Tuning a minibinder against a bacterial DUF503 protein

The starting design is a helical minibinder of 92 residues that lays its first helix across the strands of its target, a bacterial DUF503 domain-containing protein.

Target sequence: MQVVACRITLHLADNHTLKGKRQVVQALTARLRNRFNVSVAEVDSHDLWQTATLGLAVVAPDGAQAQRTIEQVVHFIEDSVRGEGEVVDFQTEYMPGVL

Starting binder sequence: SRMEEAMVLLFKVLPLDNQGFANFISALVKEPGKIERFKKVSKVVAKEEPELAKAFLEKLKEHAKEVKDPEEKRKTEQLVSAMESALKEALS

Predicted structure:
Amino acid sequence: MQVVACRITLHLADNHTLKGKRQVVQALTARLRNRFNVSVAEVDSHDLWQTATLGLAVVAPDGAQAQRTIEQVVHFIEDSVRGEGEVVDFQTEYMPGVL
Amino acid sequence: SRMEEAMVLLFKVLPLDNQGFANFISALVKEPGKIERFKKVSKVVAKEEPELAKAFLEKLKEHAKEVKDPEEKRKTEQLVSAMESALKEALS
Repeated sequence: MQVVACRITLHLADNHTLKGKRQVVQALTARLRNRFNVSVAEVDSHDLWQTATLGLAVVAPDGAQAQRTIEQVVHFIEDSVRGEGEVVDFQTEYMPGVL
Repeated sequence: SRMEEAMVLLFKVLPLDNQGFANFISALVKEPGKIERFKKVSKVVAKEEPELAKAFLEKLKEHAKEVKDPEEKRKTEQLVSAMESALKEALS
């Protein structure tokens, strides 16, 4: 079992309300859960209209499969938000066999 | 540190997805040595984010009540005990 923690920061340049951000985030997280075997939620920047900070957990049989899932997730997020926003930061941390 | 931040992030995300949480705990207790590794992670999170660790502990306790397999349940209770101990140490 390999566990990877991801923090993903989105900039939503055309969004001007918290309600609008919440709708984008809720739609994106639902699609991520349906498409991938991942846990995902907004974990920071809750009060910002144009910044969404997502936490994502990947649990995979091995590091190679975890890496493939992470790459697919990043591309999916980039494609899903194209025209509304962009990924401005993406940080991954492989737990050292801990979880 | 980045590793400590990642441990905290993991504890924020996993409890928000009930099925993901259950799958994670089940996989954890079935793999040799993972309970001891969880004890180490619990100490870090309890020290850095005690309220987060408390919330995770409550979710873990509720999950343990739902585990039907006796061996898996005993191992899950070991995780509960590890987090309780980590919080007691961190708050003393």

Along that helix, the binder's Met3, Ala6, Met7, Leu9, Leu10, Val13, Leu14 and Leu16 present a hydrophobic face to the target. Just beyond it, Asp17 hydrogen bonds to target Ser39. The binder's second and third helices, and the loop between them, meet the ends of the target chain at Met1, Val98 and Leu99.

All structures and binding changes here are computed predictions, unconfirmed by measurement. Each mutant is made from, and compared with, the best design so far, called the reference.

Mutant 1. Problem: Predict the direction in which Asp17Leu shifts affinity for the target. Solution: Downward; predicted affinity drops sharply. In the reference, this loop aspartate hydrogen bonds to target Ser39. Leucine's side chain cannot make that bond, and the mutant has no reliable placement on the target, which suggests the spot needs a polar group. Asp17 stays.

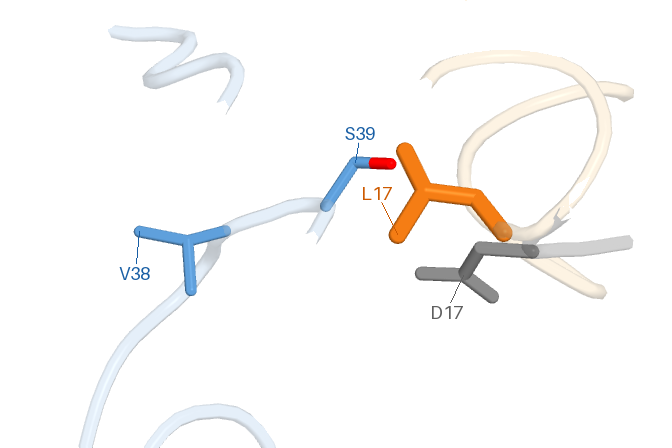
Asp17Leu near target Val38 and Ser39, with the old side chain in gray, the new one in orange and target residues in blue. Dashes in these pictures mark polar contacts in a single prediction; the description keeps to bonds found in a majority of the models.

Mutant 2. Problem: With Leu10Ala, is binding tightened or loosened? Solution: Greatly loosened, by the look of the prediction. Leu10 reaches from the first helix to target Val3, and with alanine the binder finds no convincing fit. The shorter side chain probably leaves a hollow in the hydrophobic face, so Leu10 is retained.

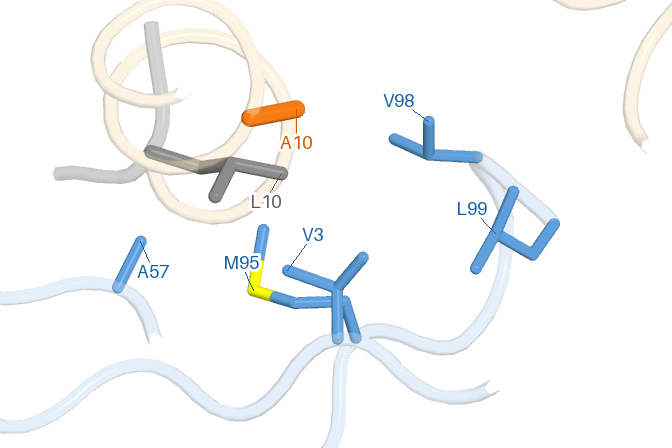
Leu10Ala with target Val3, Ala57, Met95, Val98 and Leu99.

Mutant 3. Problem: Would Glu31Val help or hurt the interaction? Solution: It is predicted to help. The loop glutamate hydrogen bonds to the backbone of target Met1, whereas valine makes no lasting contact. Elsewhere, binder Asp17 gains a salt bridge to target Arg33 and settles against Ser39, while binder Lys34 and Val41 let go of target Met1 and Val98, respectively. The benefit may therefore be indirect, coming from a shift in how the binder sits. This mutant becomes the reference.

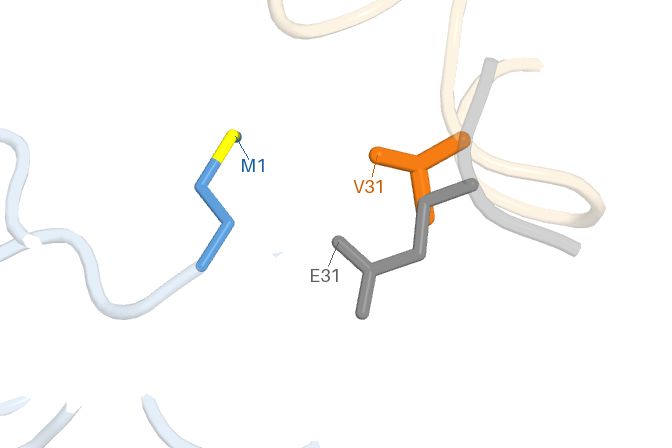
Glu31Val beside target Met1.

Mutant 4. Problem: Do Val13Ile, Leu16Lys and Glu71Lys together strengthen or weaken the complex? Solution: They weaken the modelled complex considerably. On the first helix, Ile13 keeps valine's contacts with target Ser39, Val40 and Gly55 and adds Leu56 and Ala57. Binder Lys16 still rests on target Ala41 and adds a hydrogen bond to the backbone of Glu42. Position 71, on the fifth helix, stays out of contact.

Against those gains, binder Met3 loses target Glu93 and Met95, binder Leu9 loses target Cys6, and binder Glu5 approaches the like-charged target Glu93, although binder Met7 picks up target Val98. The start of the helix may be dislodged, but no single mutation can be blamed. None is kept.

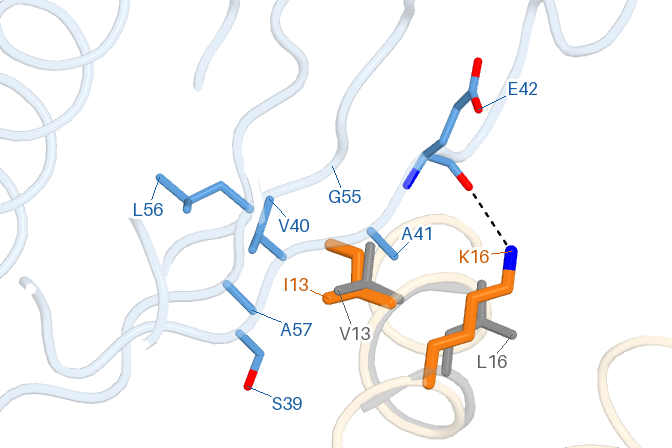
Val13Ile and Leu16Lys with target Ser39 through Glu42 and Gly55 through Ala57.

Mutant 5. Problem: Is it true that Arg2Asn, Phe24His and Ala27Leu would leave binding unaffected? Solution: No, binding is expected to fall steeply. In the reference, Arg2 on the first helix forms a salt bridge with target Glu93. On the second helix, Phe24 leans on target Leu99 and Ala27 grazes target Met1. The mutant cannot be placed with confidence. Losing a charge pair and a hydrophobic ring could both matter, but the effects are not separated, and the reference stands.

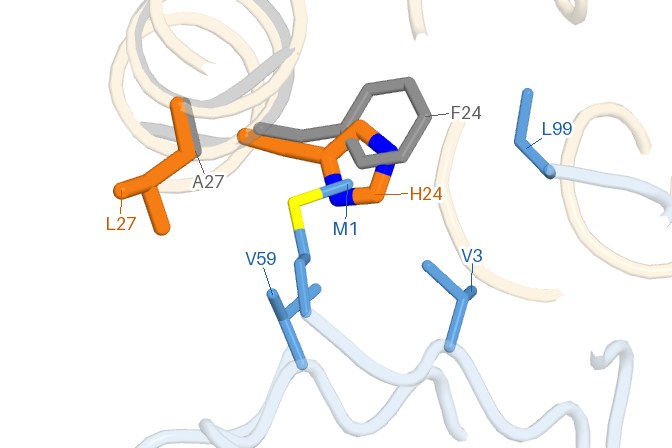
Ala27Leu and Phe24His overlaid on the reference pose, with target Met1, Val3, Val59 and Leu99.

Mutant 6. Problem: In which direction do Met3Leu, Leu9His and Asp17Asn shift affinity? Solution: Downward, and the computed drop is large. Binder Met3 normally touches target Glu93, Met95 and Val98, binder Leu9 covers target Ala5, Cys6, Arg7 and Val43, and binder Asp17 pairs with target Arg33. No dependable bound arrangement emerges for the mutant. A polar ring in the hydrophobic face and a neutralized aspartate are both plausible causes. All three mutations are discarded.

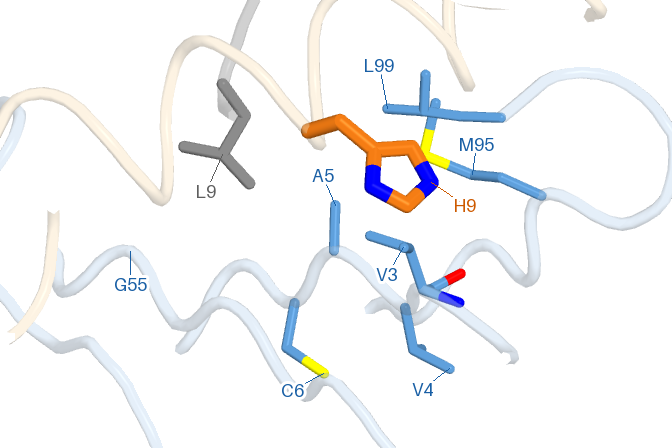
Leu9His overlaid on the reference pose, with target residues including Val3, Ala5, Cys6 and Gly55.

Mutant 7. Problem: With Glu62Ala, is binding tightened or loosened? Solution: Much loosened, according to the prediction. Glu62 sits on the fourth helix without any persistent target contact, yet the mutant's position on the target becomes uncertain. The contacts do not explain this result, and the reference is unchanged.

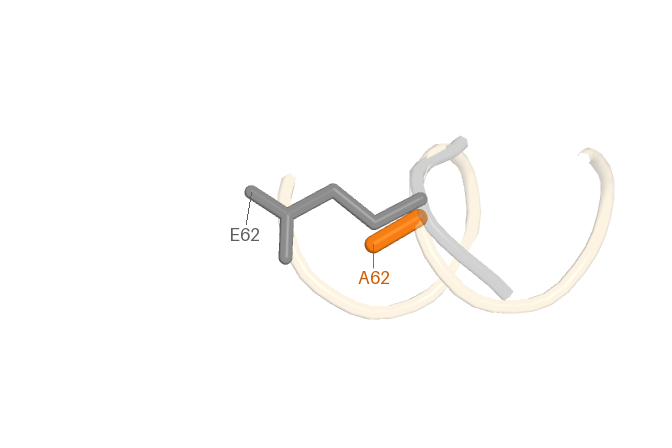
Glu62Ala overlaid on the reference pose, with no target residue close enough to draw.

Mutant 8. Problem: Would Met3Leu, Leu10Tyr and Val13His help or hurt the interaction? Solution: They are predicted to hurt badly. All lie on the first helix, where Met3 meets target Glu93, Met95 and Val98, Leu10 meets target Val3, and Val13 fits against target Ser39, Val40 and Gly55. The mutant has no well-defined binding position. Bulky rings with polar groups may suit this close-fitting face poorly, though no mutation is tested alone. The set is dropped.

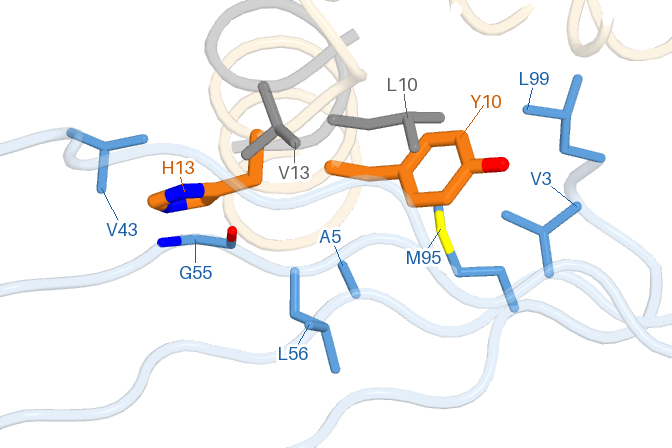
Val13His and Leu10Tyr overlaid on the reference pose, with target residues including Val3, Ala5, Val43 and Gly55.

Mutant 9. Problem: Do Leu9Ile, Lys12Tyr and Phe38Trp strengthen or weaken the complex? Solution: They weaken it greatly in the model. On the reference's first helix, Leu9 covers target Ala5 through Arg7 and Val43, while Lys12 touches target Val43 near the like-charged Arg7. On the third helix, Phe38 contacts target Leu99. Although tyrosine removes a possible repulsion, the mutant yields no trustworthy complex. Altered branching or larger rings may spoil the fit, and none of these mutations carries forward.

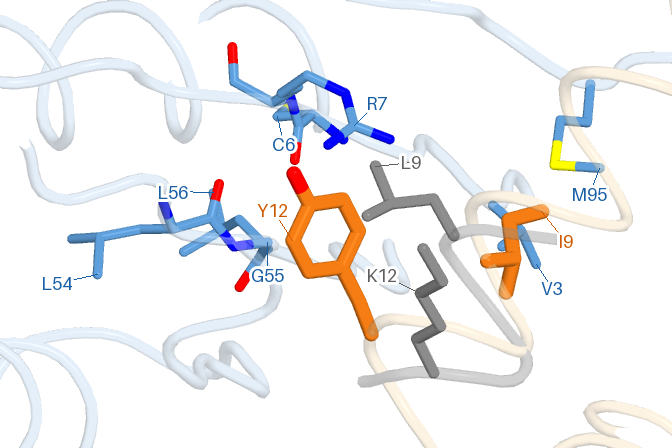
Leu9Ile and Lys12Tyr overlaid on the reference pose, with target residues including Cys6, Arg7, Leu54 and Gly55.

Mutant 10. Problem: Is it true that Lys39Tyr, Glu48Met and Glu62Ala would leave binding unaffected? Solution: No, predicted binding rises. Positions 39 and 48 on the third helix and 62 on the fourth have no sustained target contact before or after. Elsewhere, binder Asp17 gains a hydrogen bond to the backbone of target Val40, binder Phe24 reaches target Val3, and binder Val31 now rests on target Met1.

The effect is presumably indirect. Glu62Ala fares very poorly alone, so its effect appears to depend on the mutations that accompany it. All three join Glu31Val in the new reference.

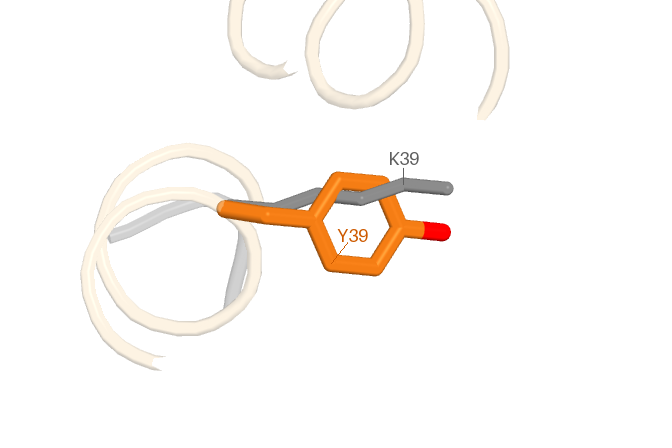
Lys39Tyr, with no target residue near enough to show.

Mutant 11. Problem: Predict the direction in which Phe21Tyr shifts affinity. Solution: Downward; expected affinity falls a long way. Either ring at this second-helix position only brushes target Ser39, and the noted loss is elsewhere, between binder Met3 and target Val98. The added hydroxyl may be hard to accommodate, but the contacts do not account for so large a change. Phe21 stays.

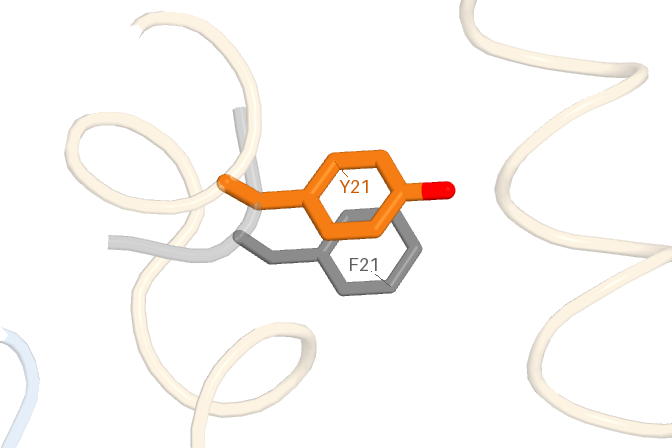
Phe21Tyr, with no target residue within drawing distance.

Mutant 12. Problem: With Val31Thr, is binding tightened or loosened? Solution: Loosened, going by the model. The loop valine lies against target Met1, while threonine, similar in shape but carrying a hydroxyl, hardly reaches it. Since valine also outperforms glutamate here, the position seems to prefer a nonpolar side chain. Val31 remains.

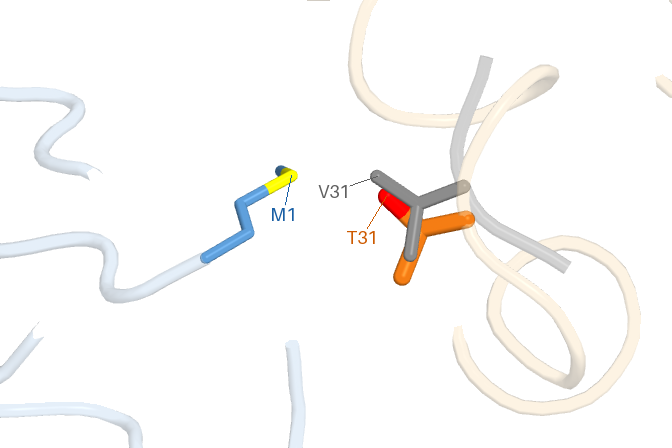
Val31Thr beside target Met1.

Mutant 13. Problem: Would Ala6Trp help or hurt the interaction? Solution: It is expected to hurt. Ala6, on the first helix, touches target Glu93, and tryptophan extends that footprint to target Ala5, Cys6, Arg7, Gln91 and Thr92. Binder Val13 also gains target Leu56. However, binder Leu9 loses target Ala5 and Cys6, and binder Asp17 loses its bond to the backbone of target Val40. The large ring seems to displace more useful interactions than it adds, so alanine is kept.

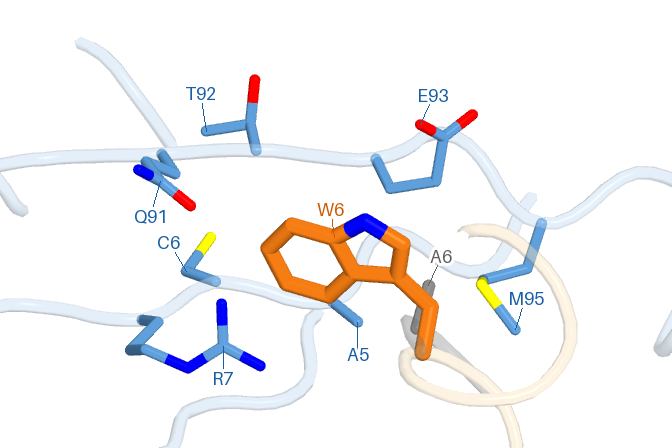
Ala6Trp with target Ala5 through Arg7, Gln91 through Glu93, and Met95.

Mutant 14. Problem: Does Arg2Met strengthen or weaken the complex? Solution: It weakens the predicted complex severely. At the start of the first helix, Arg2 forms a salt bridge with target Glu93 and a hydrogen bond to the backbone of target Thr92. Methionine makes neither and only skims Glu93, suggesting that arginine's charged tip is what matters. Arg2 is retained.

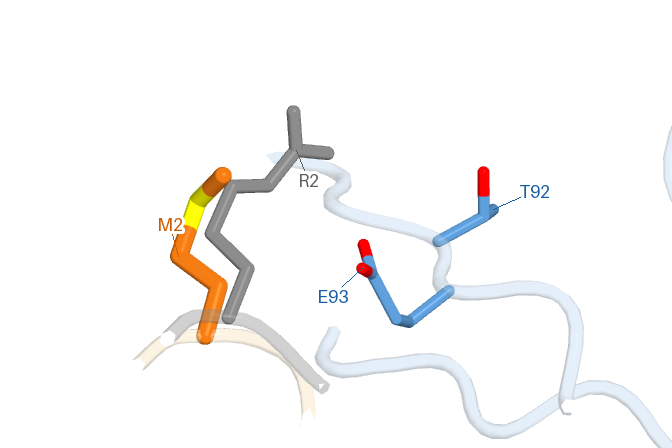
Arg2Met with target Thr92 and Glu93.

Mutant 15. Problem: Is it true that Arg37Val would leave binding unaffected? Solution: No, computed binding drops. From the third helix, Arg37 runs along target Gly97, Val98 and Leu99 and hydrogen bonds to the Gly97 backbone. Valine keeps Val98 and Leu99 but loses Gly97. Binder Met3 also trades target Val98 for Pro96, while binder Met7 and Phe24 lose target Met95 and Leu99, respectively. Arginine probably helps hold the target's tail in place, and it stays.

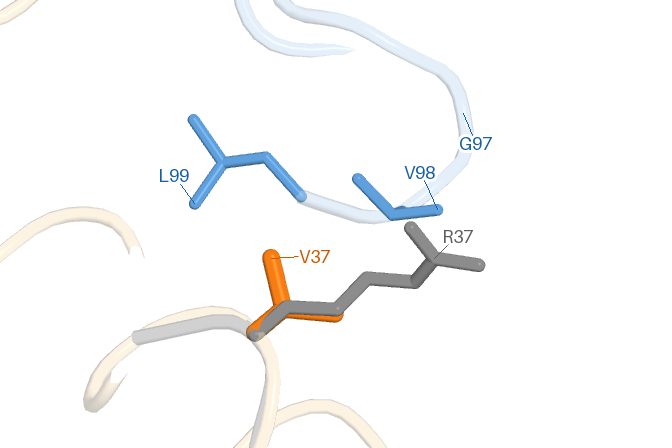
Arg37Val with target Gly97, Val98 and Leu99.

Mutant 16. Problem: In which direction does Pro15Tyr shift affinity? Solution: Upward; predicted affinity rises. Neither residue makes a stable target contact, and binder Leu28 and Phe38 actually lose target Met1 and Leu99, respectively, so contacts do not explain the gain. Proline lacks the backbone NH used in helical hydrogen bonds, and replacing it may steady the first helix. The mutation is kept.

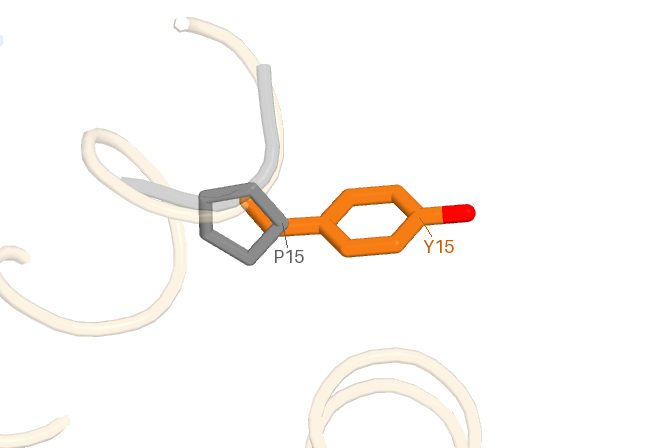
Pro15Tyr, with no target residue close enough to appear.

The best design overall is mutant 16, which carries Pro15Tyr, Glu31Val, Lys39Tyr, Glu48Met and Glu62Ala. It is predicted to bind far better than the starting design, and its interface is modelled with confidence.

Final binder sequence: SRMEEAMVLLFKVLYLDNQGFANFISALVKVPGKIERFYKVSKVVAKMEPELAKAFLEKLKAHAKEVKDPEEKRKTEQLVSAMESALKEALS

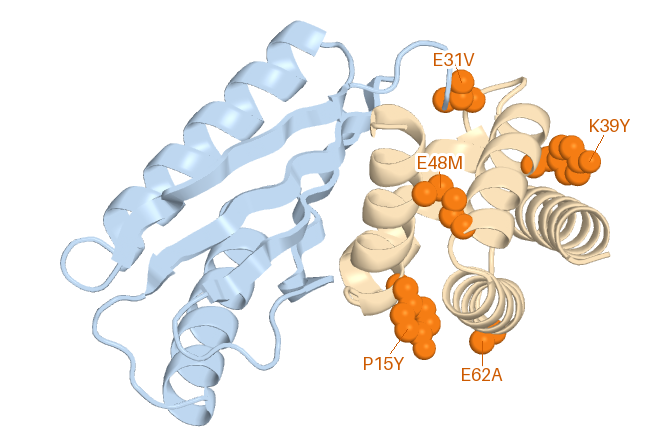
The whole final complex, with the target in pale blue, the binder in pale orange and side chains that differ from the start as orange spheres.

For this target, the predictions favor a hydrophobic helix lying across the strands, built on binder Met3, Ala6, Met7, Leu9, Leu10, Val13 and Leu16. Position 6 does better with alanine than with a bulky ring, whereas position 10 does better with leucine than with alanine. Nonpolar side chains at binder positions 24, 31 and 41 extend the interface toward target Met1, Val3 and Leu99.

Around that core, the predictions favor charged anchors: binder Arg2 beside target Glu93, binder Asp17 engaging target Arg33, Ser39 and the Val40 backbone, and binder Arg37 bonded to the backbone of target Gly97. They disfavor making those anchors hydrophobic, adding a hydroxyl at binder position 21 or 31 and, on the evidence of combined mutations only, putting polar rings at positions 9, 10 and 13. The predicted gains come from keeping the central face and its anchors intact while varying the rim and positions outside the interface.